Designing a minibinder for translation initiation factor 2 subunit beta

The target was the beta subunit of archaeal translation initiation factor 2, which helps deliver initiator tRNA to the ribosome. The site combined a helical surface with an extended loop beside it.

Target sequence: MAEEYDYNKLLEKARKQLPDKVFKHERLEMPKLSSLIEGNRTFVKRFTDATSIIRRDSKHVMKYLAKELGSQANMEGTSAVFQGKFGSYTINTKFAKYVDLYVLCTECKKPDTTLIKENRMTFVKCEACGAKKHVDEIK

Starting binder, 64 residues: MSKEEVLEILKELKEIGNKELVDEIIEEVKKGMSVYFALYYLYNYEEDFGEGFKEIFERLKKLQ

Predicted starting complex, target first:
């Protein structure tokens, strides 16, 4: 009886630890965007470094962020500049949403993906498992 | 179903810290952010939460 309870607790503990190992081993090292509000503008410094880590075109990511923020944006050197005052959590959460939608494979959760365009549609193609997912165009 | 449960648990998480971040995540989950990614993202901010984060996070993991 006591041994049976201990055995069941060990199994439960092992199951709960499996998700942690999966998260740890499969996690994208997602960069945190460094932002600064100056007047009515928000600067994301070293934006091109961040987008290079996720292997995406900086203009595509910037266009997505601009749409999500309801703002206009321009590249200034390696920085992205958004019209309006946006907090760091707001920008980073929108960037995280971009990664979820356009970078991560929905089947295997790996970031080894590319954007491909076929028949005027855009797809995320996973280089690890071969899955292909249609994604929305950024207007 | 699990989306509604995730949102309710996120409201609990907001009470133990980082209300601004949690509000942003709630909005994105409503707009289609996956529960898996929401958990992954929250874990990267674990240190921003107080006591009780582990219990709430484990409840969210069960919804995967």
């Amino acid at each position: 009886m006591a041994e049976e309870y201990d055995y069941n607790k060990l199994l439960e503990k092992a199951r709960k630890q499996l998700p942690d190992k999966v998260f740890k081993h499969e996690r994208l090292e997602m960069p945190k965007l460094s932002s600064l509000i100056e007047g009515n503008r928000t600067f994301v410094k070293r934006f091109t470094d961040a987008t290079s880590i996720i292997r995406r075109d900086s203009k595509h990511v910037m266009k997505y962020l601009a749409k999500e923020l309801g703002s206009q944006a321009n590249m200034e050197g390696t920085s992205a500049v958004f019209q309006g005052k946006f907090g760091s959590y707001t920008i980073n959460t929108k960037f995280a949403k971009y990664v979820d939608l356009y970078v991560l494979c929905t089947e295997c959760k790996k970031p080894d993906t590319t954007l491909i365009k076929e028949n005027r549609m855009t797809f995320v193609k996973c280089e690890a498992c071969g899955a292909k997912k249609h994604v929305d165009e950024i207007k | 179903m699990s989306k509604e449960e995730v949102l309710e648990i996120l409201k609990e998480l907001k009470e133990i810290g980082n209300k601004e971040l949690v509000d942003e995540i709630i909005e994105e989950v409503k707009k289609g952010m996956s529960v898996y990614f929401a958990l992954y993202y929250l874990y990267n901010y674990e240190e921003d939460f107080g006591e009780g984060f582990k219990e709430i996070f484990e409840r969210l993991k069960k919804l995967q």

The target's helical surface included Tyr89, Thr93, Ala96 and Asp100, and its loop included Phe23, Leu28 and Met30. All structures were predicted, and every outcome came from a computed rating of the interface, not a measurement. Each round modified the parent, meaning the best design so far. The starting binder could not be placed on the target with confidence.

Round 1 changed Tyr45 to Ile in the binder's third helix, and the calculation disfavored it. An aromatic ring with a hydroxyl became a branched hydrocarbon, but neither design had a reliable pose, so contacts could not explain the result.

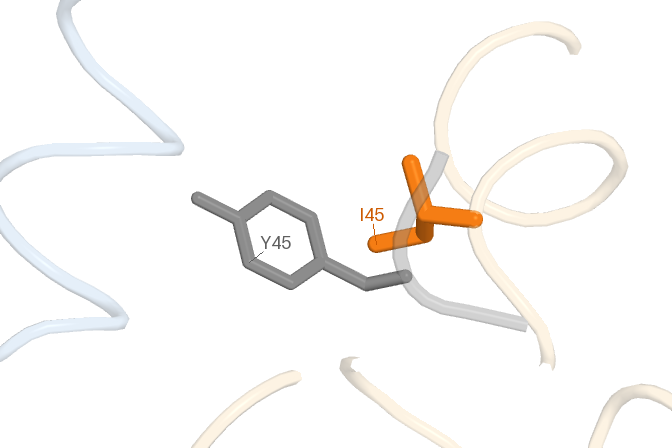
Tyr45 to Ile, with the old binder laid onto the new pose; old side chains are gray, new ones orange and target residues blue, though none is near enough to appear here. In every panel, a dashed line is a polar contact in that particular model; the text counts only contacts that most of the models share.

Round 2 changed Glu24 to Gln in the second helix and was expected to hurt. The substitution removed a negative charge while keeping the shape. With the placement still uncertain, no particular interaction could be blamed.

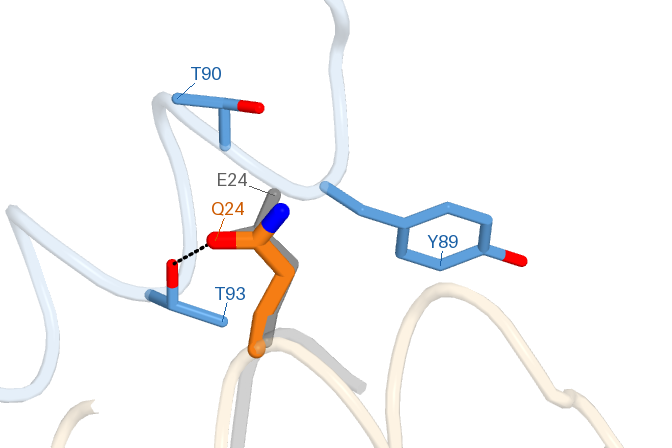
Glu24 to Gln, with target Tyr89, Thr90 and Thr93.

In round 3, Tyr43 to Phe in the third helix made little difference to the calculation. Removing the hydroxyl left the pose unresolved, and the starting design remained the parent.

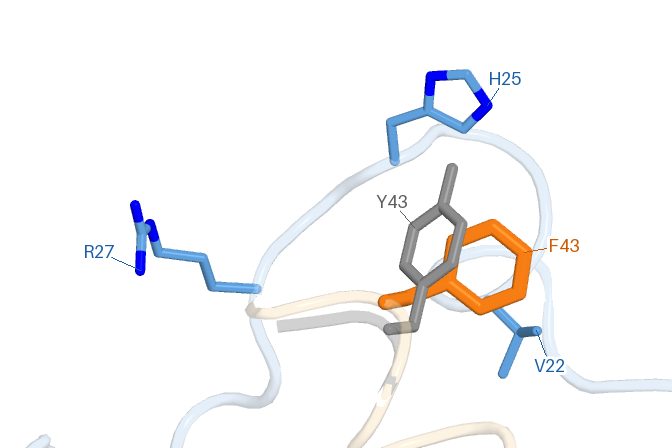
Tyr43 to Phe, with target Val22, His25 and Arg27.

Round 4 changed Phe37 to Ile, also in the third helix, and was strongly favored. The binder now took a definite position, with Ile37 resting against target Ala96, Asp100 and Leu104. A compact hydrophobic side chain may have let the helix settle against this patch more readily than a broad ring did. This variant became the parent.

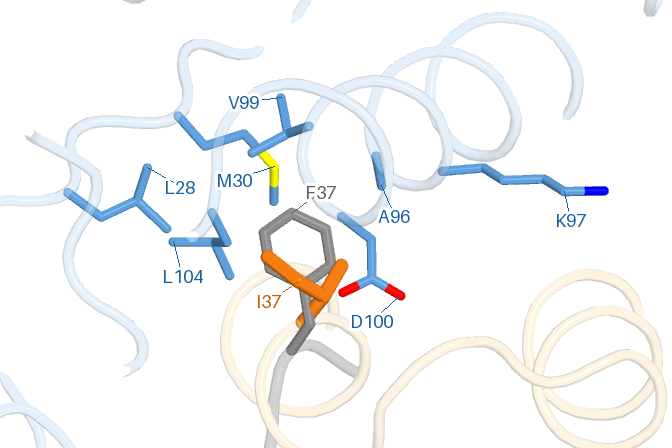
Phe37 to Ile, with target residues including Ala96, Asp100 and Leu104.

Asn44 to Val, in round 5, was expected to hurt considerably. From the third helix, Asn44 had hydrogen bonded to the backbone of target Met30, while its own backbone bonded to target Lys32. Valine still touched Lys32 but lost both bonds. Exposed loop backbone offers polar groups that an amide can pair with and a hydrocarbon cannot, which probably accounted for the loss.

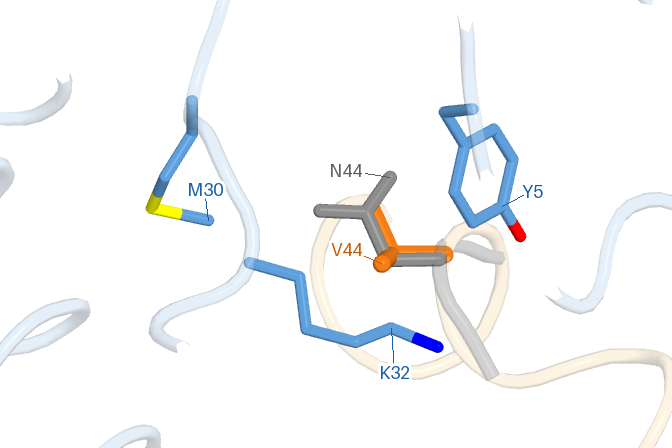
Asn44 to Val, with target Tyr5, Met30 and Lys32.

Round 6 combined Glu24 to Gln with Tyr36 to Phe, and the calculation strongly disfavored the pair. In the parent, Glu24 had hydrogen bonded to target Thr90 and lain against Thr90 and Thr93. Tyr36, in the third helix, had touched target Val22, Phe23 and Leu104. The variant had no dependable pose. The glutamine had been disfavored alone in round 2, but on a different parent, so the blame could not be divided here.

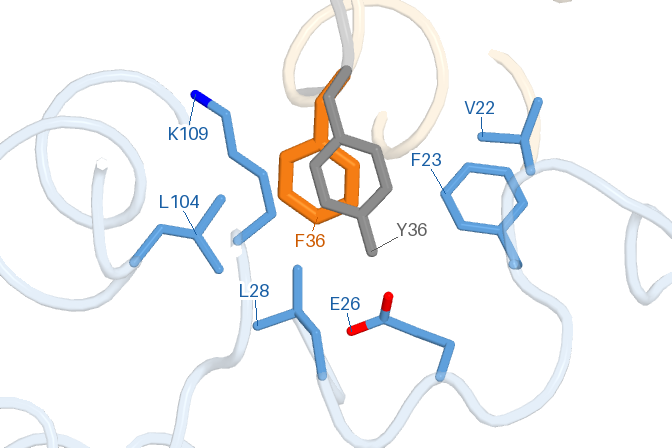
Tyr36 to Phe, laid onto the earlier design's pose, with target residues including Val22, Phe23 and Leu104.

In round 7, Tyr41 to His in the third helix was expected to help greatly. Both rings packed against target Asn92, Thr93 and Ala96 and hydrogen bonded to Thr93. Histidine gave up the tyrosine's bonds to the backbone of target Tyr89 and Thr93, and binder Tyr43 lost contact with target Leu18. These losses did not explain the gain, although a smaller polar ring may have fitted the helical surface more comfortably. His41 was carried forward in the new parent.

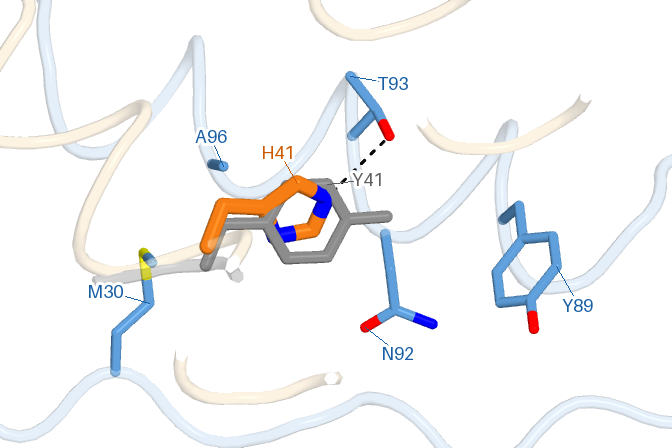
Tyr41 to His, with target residues including Asn92, Thr93 and Ala96.

Round 8 changed Leu21 to Phe in the second helix, with essentially no effect on the prediction. Either side chain lay against target Tyr89, while binder Glu20 lost its packing on Tyr89 and Glu24 its packing on Thr93. The larger ring apparently offered no net advantage, and leucine stayed.

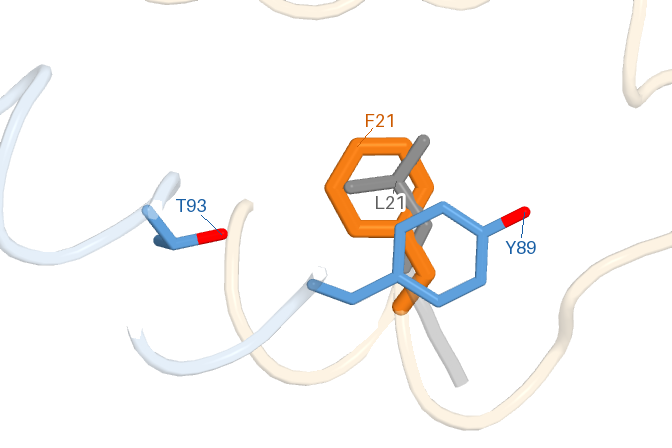
Leu21 to Phe, with target Tyr89 and Thr93.

Round 9 changed Ser34 to Asn, in the loop before the third helix, and was heavily disfavored. Serine had held target Asp100 through both its backbone and its hydroxyl, whereas asparagine kept only the backbone bond. New contacts elsewhere, including a hydrogen bond from binder Glu24 to target Thr93, did not compensate. The short hydroxyl seemed to have the right reach for the carboxylate.

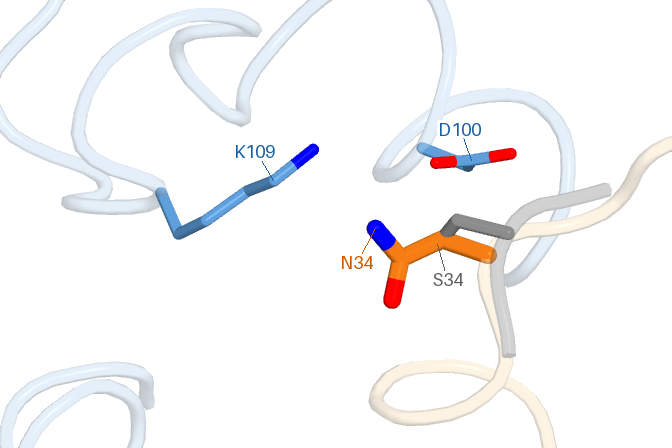
Ser34 to Asn, with target Asp100 and Lys109.

Round 10 paired Met1 to Ser with Tyr40 to Asn, and the calculation favored the result. Position 1, at the binder's tip, made no lasting target contact in either form. In the third helix, Asn40 kept the tyrosine's packing on target Phe23 and Leu28 and its bond to the Leu28 backbone, but let go of Met30. Binder Tyr36 gained contact with target His25 and a bond to the Glu26 backbone, and the backbone of binder Gly32 bonded to target Lys97. A smaller residue at 40 may have let its neighbors approach, though neither substitution was tested alone. Both entered the parent.

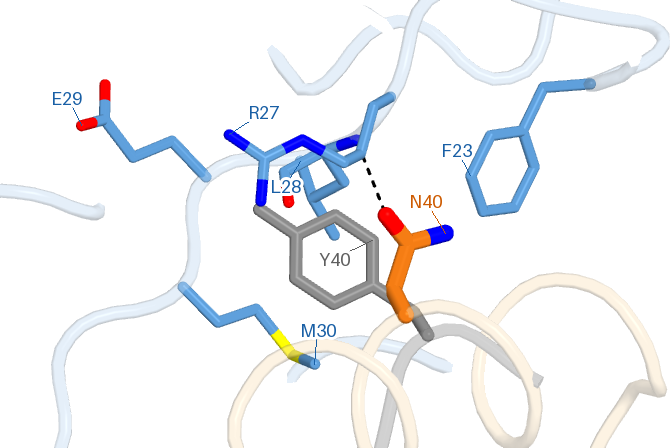
Tyr40 to Asn, with target residues including Phe23, Leu28 and Met30.

In round 11, Ile37 to Phe together with Asn40 to Tyr was expected to hurt. Phe37 added target Val99 to its contacts, and Tyr40 traded packing on target Leu28 for Met30. Binder Glu28 gained a salt bridge to target Lys97, but the Gly32 bond to that lysine disappeared, as did the packing of binder Tyr36 and Tyr43 on target Leu28 and Arg27, respectively. The two restored rings may have displaced their neighbors, but their separate effects were unknown.

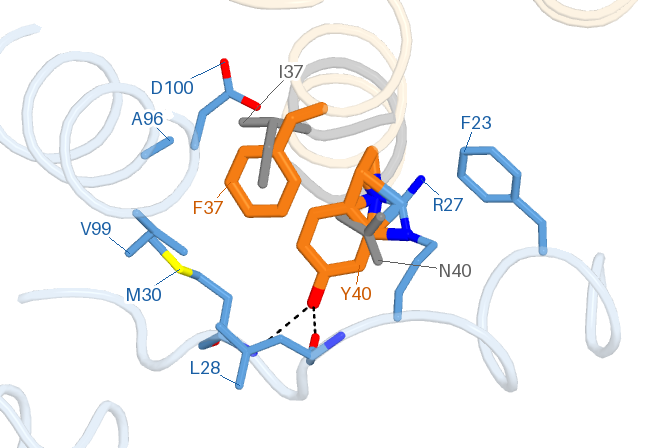
Ile37 to Phe and Asn40 to Tyr, with target residues including Phe23, Met30, Ala96 and Val99.

His41 to Ser, in round 12, was strongly disfavored by the calculation. Serine only grazed target Met30 and Ala96, losing the ring's close packing and its hydrogen bond to Thr93. A new bond from binder Tyr45 to target Asn92 did not make up for this. Although histidine had improved on tyrosine, serine was apparently too short to reach across the gap.

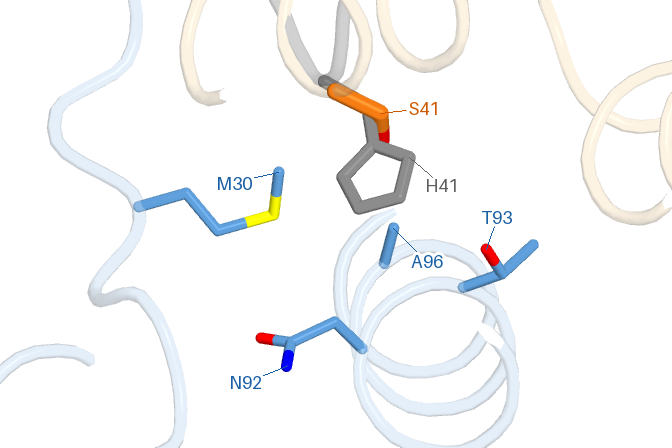
His41 to Ser, with target Met30, Asn92, Thr93 and Ala96.

Round 13 changed Ile25 to Val in the second helix and was expected neither to help nor to hurt. Both residues merely brushed target Thr93, so one carbon fewer probably mattered little. The parent was retained.

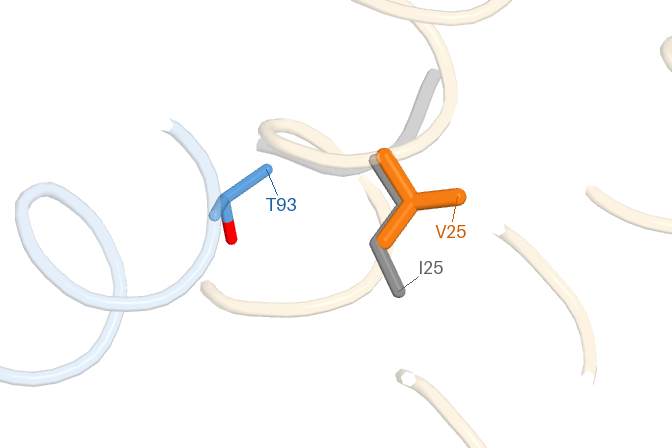
Ile25 to Val, with target Thr93.

The calculation was similarly indifferent to Lys30 to Glu in round 14. This second-helix position had no persistent contact with the target, which likely explained why reversing its charge was tolerated. It was not adopted.

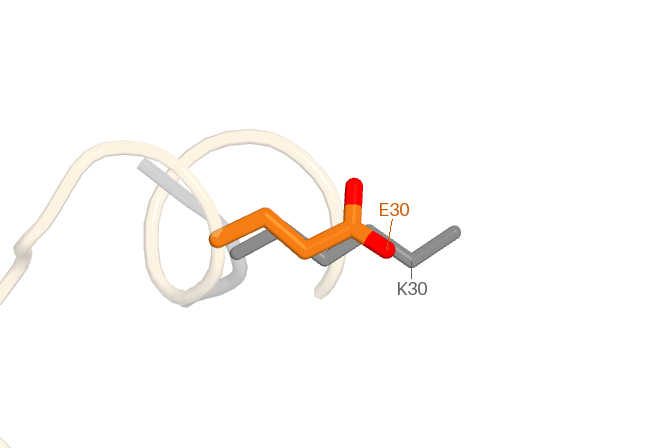
Lys30 to Glu, with no target residue near enough to be drawn.

Round 15 changed Glu28 to Ile in the second helix and was expected to do substantial harm. Glutamate had formed a salt bridge with target Lys94, despite lying near the like-charged target Glu68. Isoleucine preserved the packing on target Thr93 and Lys97 but could not pair with a charge. The salt bridge therefore seemed to be worth more than relief from the repulsion.

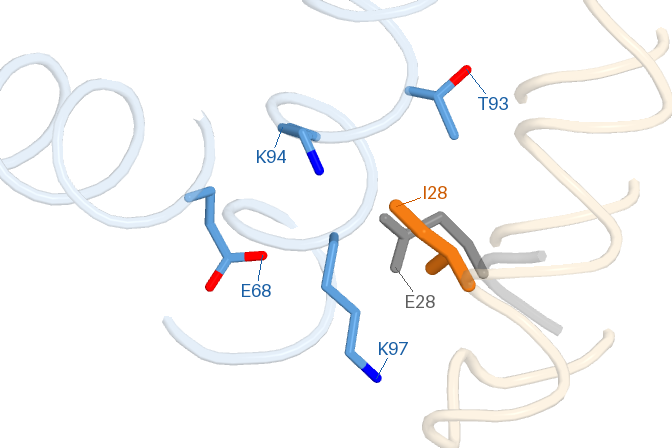
Glu28 to Ile, with target Glu68, Thr93, Lys94 and Lys97.

In round 16, Asn18 to Tyr, in the loop before the second helix, was sharply disfavored. Asparagine had both packed on target Tyr89 and hydrogen bonded to it, while tyrosine hardly reached it. Binder Asp48 also lost its bond to Tyr89, and Gly32 its bond to target Lys97, though new interactions formed with target Arg27 and Lys97. The bulky ring probably disturbed the polar arrangement around Tyr89.

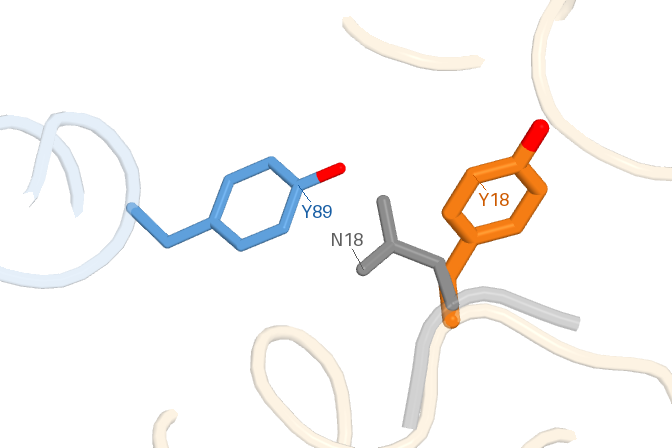
Asn18 to Tyr, with target Tyr89.

Round 17 changed Lys54 to Glu in the fourth helix and left the prediction about level, so the parent stood. Neither residue engaged the target steadily. The salt bridge from binder Lys61 to target Asp20 vanished, as it had in rounds 12, 13, 15 and 16. Its loss in neutral variants suggested that it contributed little.

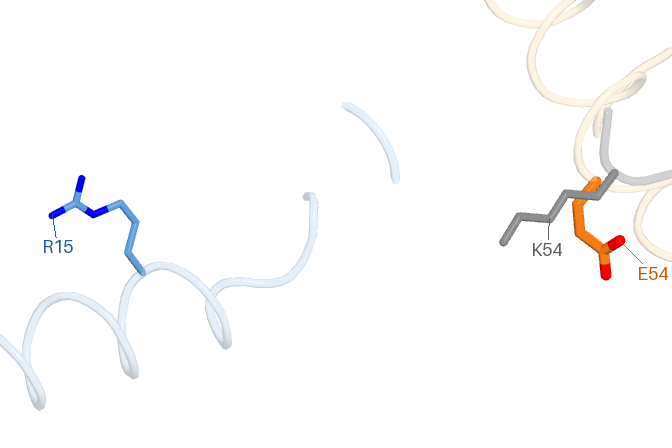
Lys54 to Glu, with target Arg15.

Round 18 combined Leu21 to Ile with His41 to Phe, a pair expected to hurt badly. Ile21 still touched target Tyr89. Phe41 kept the packing on target Asn92, Thr93 and Ala96 but could not hydrogen bond to Thr93, and binder Glu28 and Gly32 lost contacts with target Lys97. The missing polar ring atom was a plausible cause, although the isoleucine could not be cleared.

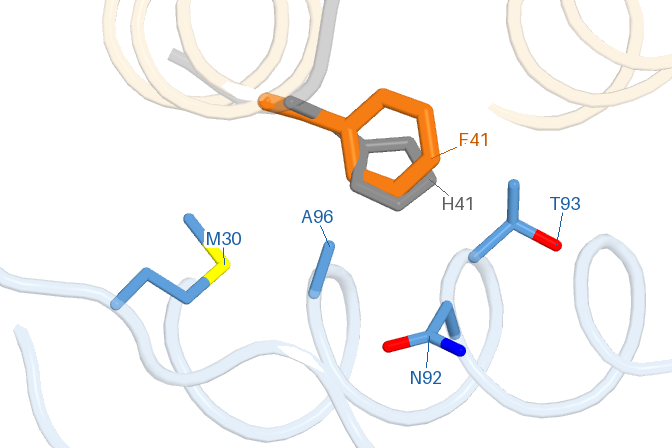
His41 to Phe, with target Met30, Asn92, Thr93 and Ala96.

The best design came from round 10 and carried Met1 to Ser, Phe37 to Ile, Tyr40 to Asn and Tyr41 to His. The calculation favored it far above the start and placed it on the target with confidence.

Final binder: SSKEEVLEILKELKEIGNKELVDEIIEEVKKGMSVYIALNHLYNYEEDFGEGFKEIFERLKKLQ

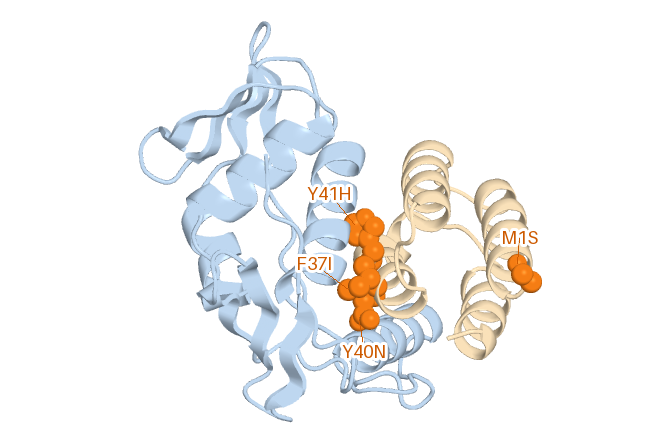
The final complex, with the target pale blue, the binder pale orange and the side chains that differ from the start as orange spheres.

Against the target's helical surface, the predictions favored a compact hydrophobe at binder position 37, beside Ala96 and Leu104, and a small polar ring at 41 that both packed and bonded to Thr93. They also favored specific polar partners on the binder: Ser34 for target Asp100, Glu28 for Lys94 and Asn18 for Tyr89. Along the target's loop, they favored an amide at binder position 44 to pair with exposed backbone, with less direct support for Asn40, Tyr36 and, across the site, Glu24. Binder positions 21, 25, 30 and 54 tolerated the single changes tried. What the predictions argued against was putting large rings at 18 or 37, shrinking 41 to serine, lengthening Ser34, or replacing the polar side chains at 28 and 44 with hydrocarbons.